# Design review: a nanobody against an iron-sulfur cluster assembly accessory protein

The target is an iron-sulfur cluster assembly accessory protein from unclassified Nitrospirota.

Target sequence: MDSMETTNTPVVTISEAALKEVKRLMNVQGITEGGLRLGVKGGGCSGLSYTVNFDDKIGQYDTVYEVDGIKLIVDAKSAIYLQGTQLDFHKDLTGGAFKFVNPNAQKTCGCGESFSA

Starting nanobody, numbered sequentially along the chain: EVQLVESGGGLVQPGGSLTLSCAASGFTLSSYWNAWYRQAPGKKRELVAGIFSGGHPGYMDSVKGRFTISRDNAKNSVYLQMNSLRAEDTAVYYCATLLEDDDYDYPYYYDYMLWGQGTLVTVSS

Folding the sequences together gives this model.
Amino acid sequence: MDSMETTNTPVVTISEAALKEVKRLMNVQGITEGGLRLGVKGGGCSGLSYTVNFDDKIGQYDTVYEVDGIKLIVDAKSAIYLQGTQLDFHKDLTGGAFKFVNPNAQKTCGCGESFSA
Amino acid sequence: EVQLVESGGGLVQPGGSLTLSCAASGFTLSSYWNAWYRQAPGKKRELVAGIFSGGHPGYMDSVKGRFTISRDNAKNSVYLQMNSLRAEDTAVYYCATLLEDDDYDYPYYYDYMLWGQGTLVTVSS
């Protein structure tokens, strides 16, 4: 009898590159509890803005996924906009940035993304 | 006094359709994120569809292509058109509005969610 939780399947995934960067940042900032909050709000050039923040608080309508010891925290509102996307990390001329990508469609807008550490 | 009042639930056969309505009073619905949630017996309440103040709809995967959320700002109402209904869509459906600023430091927004009383949808042969 599996005690499988219906929330074990990730709505949003994280790439190896992004996971590595999250671990690096958590170590540098001394973050030992909580995880990475992934979110969506209104605004930005497409009418939506993505957010990535460290957070140690988990609310009743959050879903938490664990990937290699890292918690990914997604609120219910954000989940329906983030489903099918992947958090990635790309180094570029600006030193690196987290980015949400859709593996089946490249509908990313660079102007609405934000990250808080 | 602020409230959300759902209507339109009922008994429907598989493959059938229903339209749920949610009328808001005491506040302007279009200033906030509005949503439909559902709760089946013995299950957690789950978000089905939402719509931002700017009109961007979002859907859970299992209802994409079958359900449509819309908002009529003149009637201060949000709707859920449900087509191609399945037995697993049986649940109490709740209208909800998130009454909060865009504050990234507030991860438990439950205290800012305004909920309706729910309307029962039963999909059965």

All structures and binding outcomes here are computed predictions, not measurements.

## 1. Y108W/Y110I

In the binder's CDR3, Y108 rests against target K57, and Y110 against target Q60 and Y61. Predicted binding by the Y108W/Y110I variant trails that of the starting design, which remains the incumbent. The variant cannot be placed reliably, and neither substitution can be blamed alone.

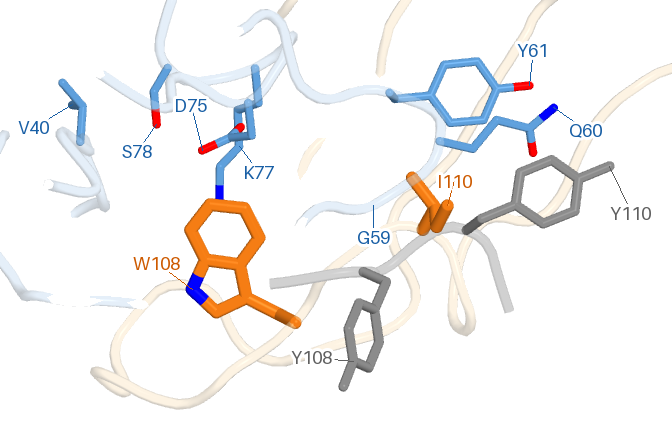
Y108W/Y110I overlaid on the earlier pose near target Q60, Y61 and K77, with old side chains gray, new ones orange and target residues blue. Throughout, dashed lines are the polar contacts of just the one model drawn; the discussion ignores those that don't recur across predictions.

## 2. L98Y

Binder L98, in CDR3, only grazes target K77. Against the incumbent, L98Y is predicted to make the nanobody a poorer binder. No dependable pose emerges; the larger, rigid ring may not fit here.

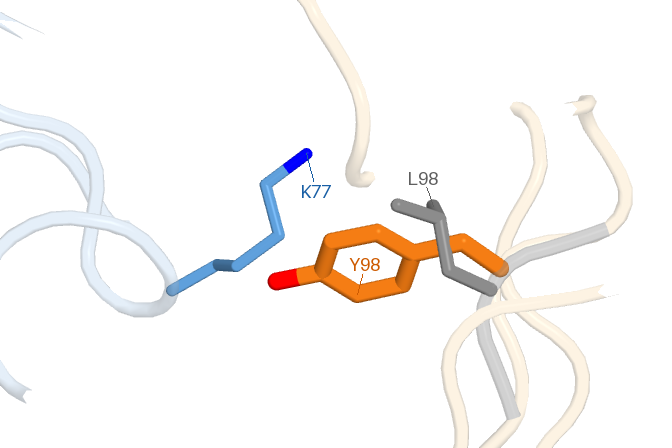
L98Y beside target K77.

## 3. Y59G/Y110R

CDR2 residue Y59 hydrogen-bonds through its backbone to target Q83, while binder Y110 contacts target Q60 and Y61. Benchmarked against the incumbent, Y59G/Y110R ranks about equally for predicted binding and is not kept. G59 retains the bond, which needs no side chain. R110 finds no lasting partner, but binder M60 gains contact with target I80 and Q83, perhaps compensating.

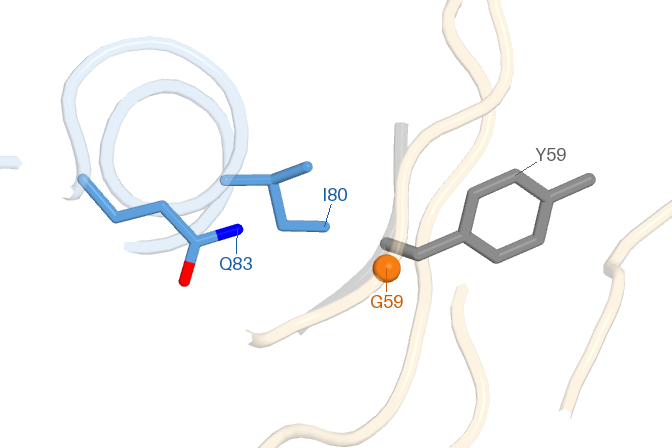
Y59G near target I80 and Q83.

## 4. W33E

W33, in CDR1, lies against target K77. Modelled binding by the W33E variant falls far behind the incumbent's, and its pose is uncertain. Although glutamate could pair with lysine, this spot probably needs a broad ring against the lysine's hydrocarbon stem.

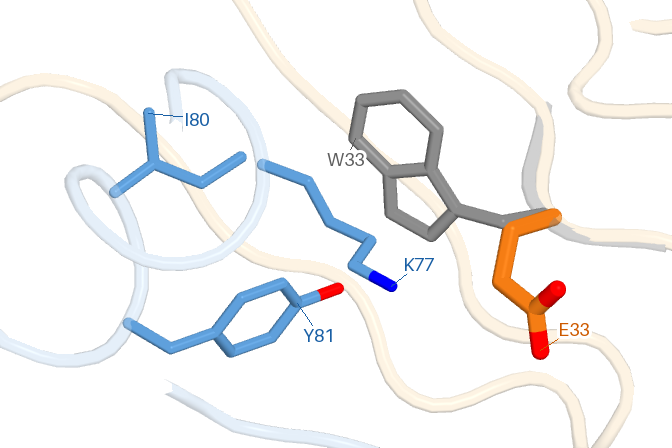
W33E overlaid on the earlier pose, with target K77, I80 and Y81.

## 5. Y109M

CDR3 residue Y109 touches target Y61 and D75. Y109M is predicted to leave binding essentially unchanged, so the incumbent stays. M109 meets target K77 instead, and binder D61 loses its backbone bond to target Q83. One packing contact may be standing in for another.

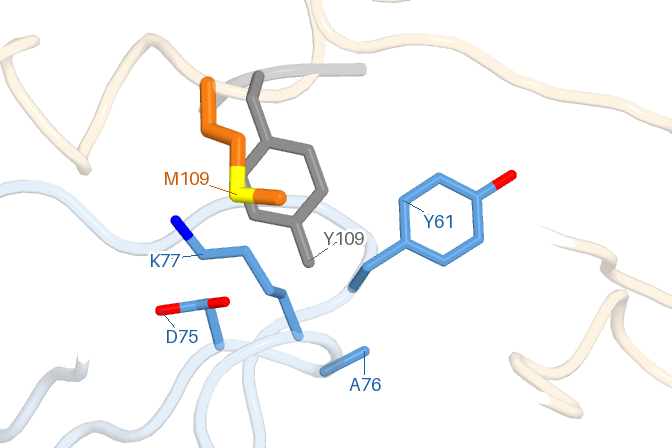
Y109M among target Y61, D75 and K77.

## 6. Y110E/Y112N

Binder Y110 sits against target Q60 and Y61, while its CDR3 neighbour Y112 has no consistent contact. Y110E/Y112N ranks higher for predicted binding and becomes the incumbent.

E110 still touches target Y61, and N112 remains unengaged. New hydrogen bonds join binder Y108 to target D55, binder Y109 to target D75, and the backbones of binder D102 and target G42. Shedding two rings may let the loop settle better, though the substitutions' effects cannot be separated.

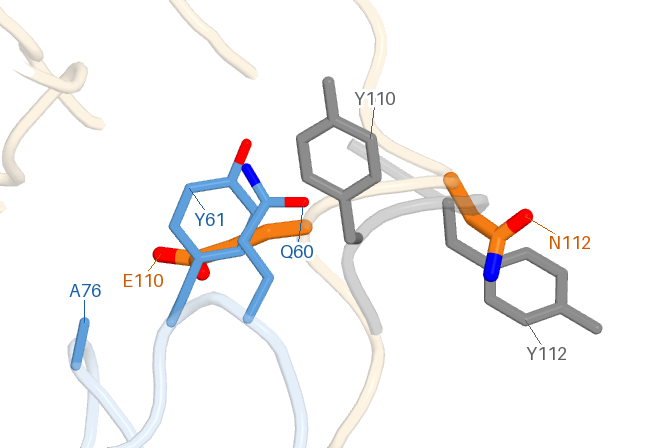
Y110E/Y112N with target Q60, Y61 and A76.

## 7. H56A/E100V/D101P

In CDR2, H56 contacts target G47 and L48, hydrogen-bonds to the target's S46 backbone, and bonds through its own backbone to target Y81. CDR3 residues E100 and D101 have no stable target partners. Computed binding by H56A/E100V/D101P surpasses the incumbent's, and all three substitutions carry forward.

A56 keeps everything except the S46 bond. Binder D105 gains a hydrogen bond to target N53, while binder Y109 loses its bond to target D75. Valine and proline may stiffen CDR3 usefully, but no substitution is tested alone.

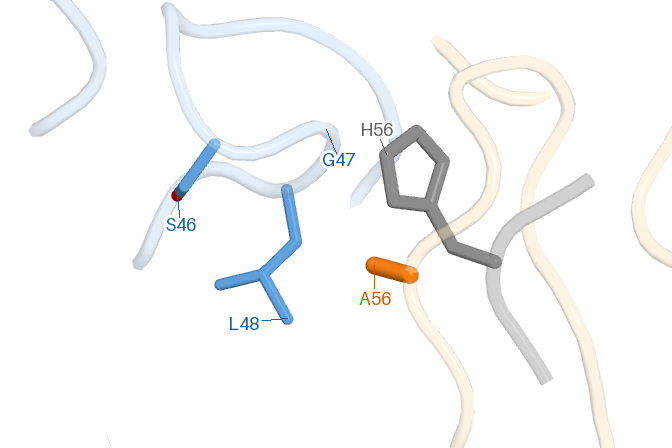
H56A beside target S46, G47 and L48.

## 8. G58L/D105Y

G58, in CDR2, brushes target I80 and Y81; D105, in CDR3, touches target T51 and hydrogen-bonds to target N53. G58L/D105Y is predicted to give a much poorer binder than the incumbent. With no trustworthy pose, crowding by leucine and loss of the aspartate's bond are both plausible causes.

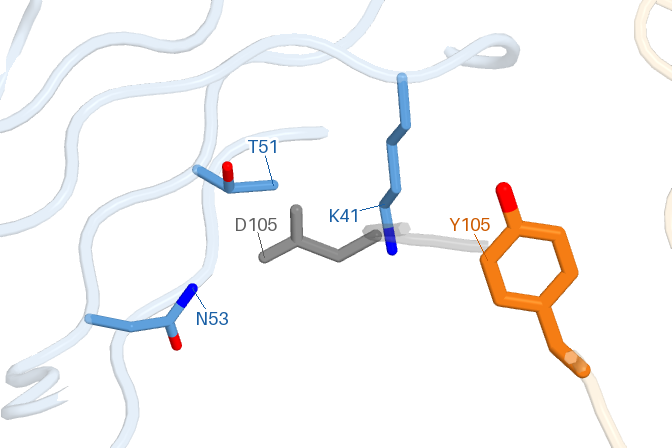
D105Y overlaid on the earlier pose, near target K41, T51 and N53.

## 9. P57T

CDR2 residue P57 makes only glancing contact with target Y81. P57T ranks level with the incumbent for predicted binding and is not adopted. T57 is just as peripheral, which probably explains the tolerance, although binder K64 and Y108 lose contact with target Q83 and R37, respectively.

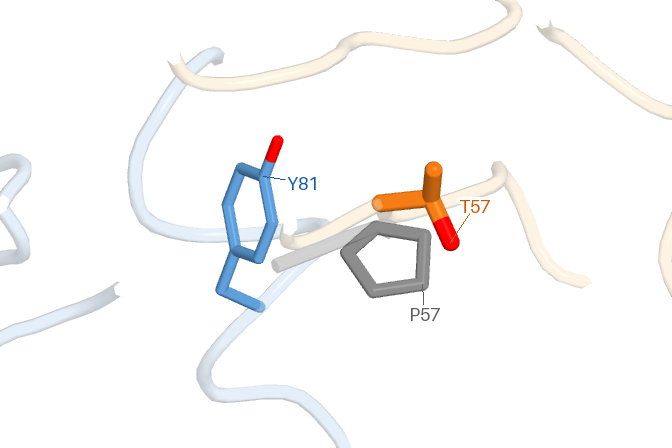
P57T next to target Y81.

## 10. A56L/Y59T/Y104S

Binder A56 nestles against target G47 and L48, binder Y59 bonds to target Q83, and CDR3 residue Y104 skims target K41. Predicted binding by A56L/Y59T/Y104S trails the incumbent's by a wide margin.

The backbone bonds at binder positions 56 and 59 survive, but L56 trades packing against target G47 for Y81. Binder W33 loses a hydrogen bond it makes to that tyrosine in the incumbent. Leucine may disturb the fit around target Y81, though the other substitutions could contribute.

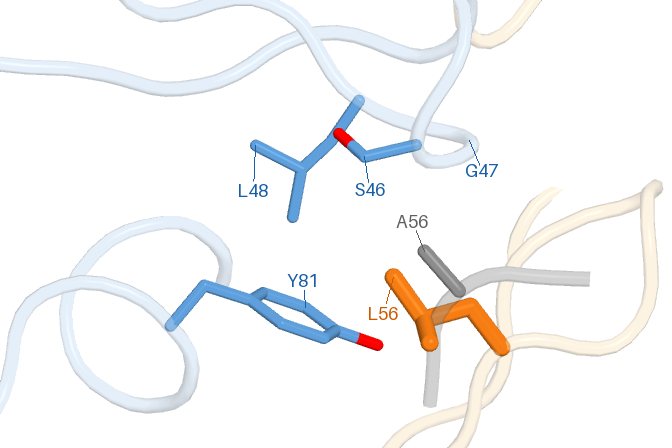
A56L with target G47, L48 and Y81.

## 11. F52D/D102Y/Y104D

F52, in CDR2, sits among target V40, K41, G42, L48 and Y81. Binder D102 pairs backbones with target G42, and binder Y104 lightly touches target K41. F52D/D102Y/Y104D is expected to bind far more weakly than the incumbent. No reliable pose results. Putting a charge into a largely nonpolar site is a likely cost, but it is not isolated.

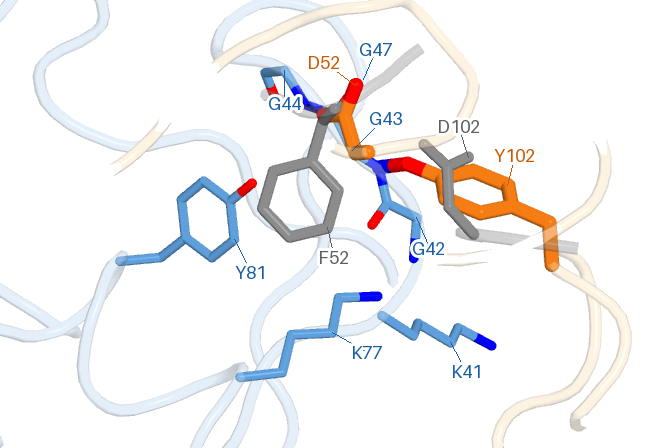
F52D/D102Y near target K41, G42 and Y81.

## 12. L98D

Binder L98 still has only marginal contact with target K77. Benchmarked against the incumbent, L98D ranks higher for predicted binding and replaces it.

D98 is also barely in contact, yet binder F52 now reaches target K77, and binder Y108 moves from target R37 and D55 to Y61 and D75. A small acidic side chain may complement the nearby lysine without the bulk of the tyrosine in step 2, although no salt bridge is seen.

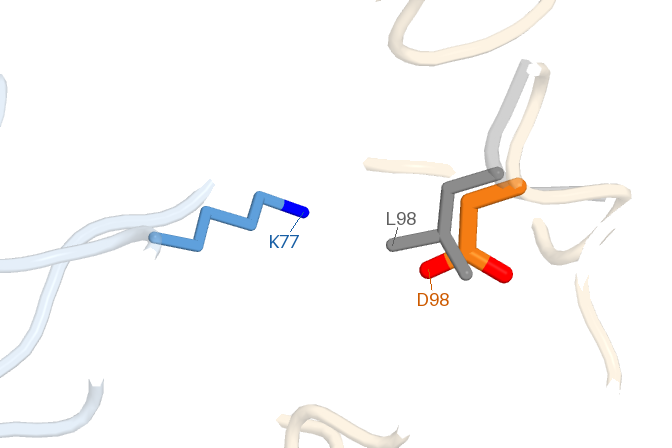
L98D beside target K77.

## 13. G58A/Y104D/E110Y

Binder G58 grazes target I80 and Y81, binder Y104 brushes target K41, and binder E110 leans on target Y61. Modelled binding by G58A/Y104D/E110Y falls far short of the incumbent's.

A58 presses closer to the same neighbours, and Y110 adds contact with target D75 and a bond to the target's K77 backbone. However, target Y61 loses its packing with binder Y108 and a hydrogen bond with binder D111. These losses may outweigh the gains.

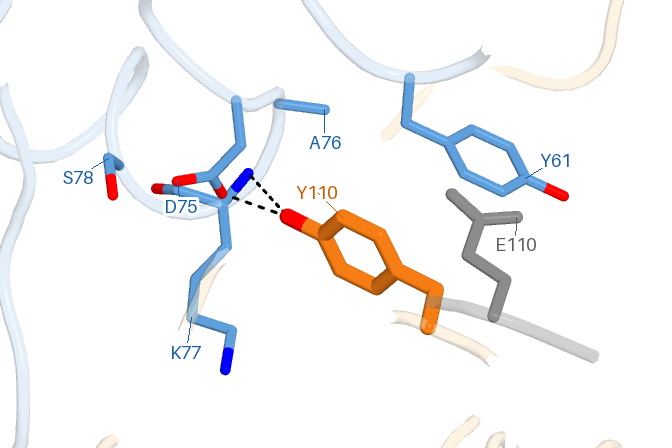
E110Y among target Y61, D75 and K77.

## 14. F52W/Y109L

Binder F52 occupies the site lined by target V40, K41, G42, L48, K77 and Y81, while binder Y109 touches target Y61. Against the incumbent, F52W/Y109L is predicted to give a far poorer binder.

W52 keeps those neighbours and hydrogen-bonds to target Y81, and L109 extends to target D75, A76 and K77. Meanwhile, binder A56 leaves target G47, and binder Y108 leaves target Y61 and D75. Either substitution could be displacing its neighbours.

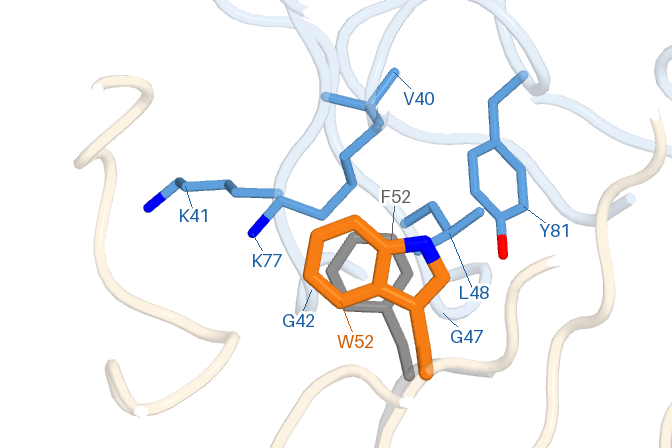
F52W surrounded by target V40, G42, L48, K77 and Y81.

## 15. Y59W/E110Y

The backbone of binder Y59 bonds to target Q83, and binder E110 contacts target Y61. Y59W/E110Y ranks far below the incumbent for predicted binding. Both contacts persist, but binder Y108 and D111 again disengage from target Y61. The parallel with step 13 points to E110Y, though neither step isolates it.

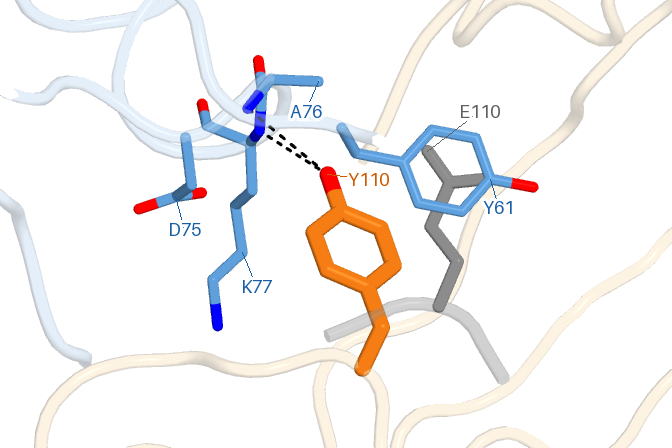
E110Y near target Y61, D75 and K77, with the old binder overlaid on the new pose.

## What this target wants

The best design comes from step 12 and carries H56A/L98D/E100V/D101P/Y110E/Y112N. It is predicted to bind far better than the start, with moderate confidence in its interface.

Final sequence: EVQLVESGGGLVQPGGSLTLSCAASGFTLSSYWNAWYRQAPGKKRELVAGIFSGGAPGYMDSVKGRFTISRDNAKNSVYLQMNSLRAEDTAVYYCATDLVPDDYDYPYYEDNMLWGQGTLVTVSS

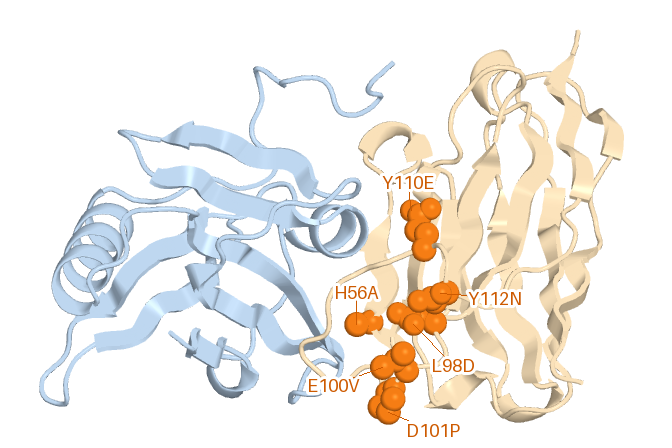
The final complex, with the target pale blue, the binder pale orange and substituted side chains as orange spheres.

The predictions favor an aromatic core, with binder W33 against target K77 and Y81, and binder F52 among target V40, L48 and Y81. The CDR2 backbone adds hydrogen bonds to target Y81 and Q83, and the best design has small residues at binder positions 56 and 58.

In CDR3, they favor acidic residues: D98 near target K77, D105 bonded to target N53, and E110 and D111 joining Y108 around target Y61. Binder D102 holds target G42 through its backbone.

The clearest substitutions to avoid are W33E and L98Y. Replacing binder F52 or D105, placing leucine at 56, enlarging G58 or restoring Y110 also looks unfavorable, though only combinations test these. Extra contacts at a substituted residue can accompany weaker predicted binding when its neighbours lose theirs.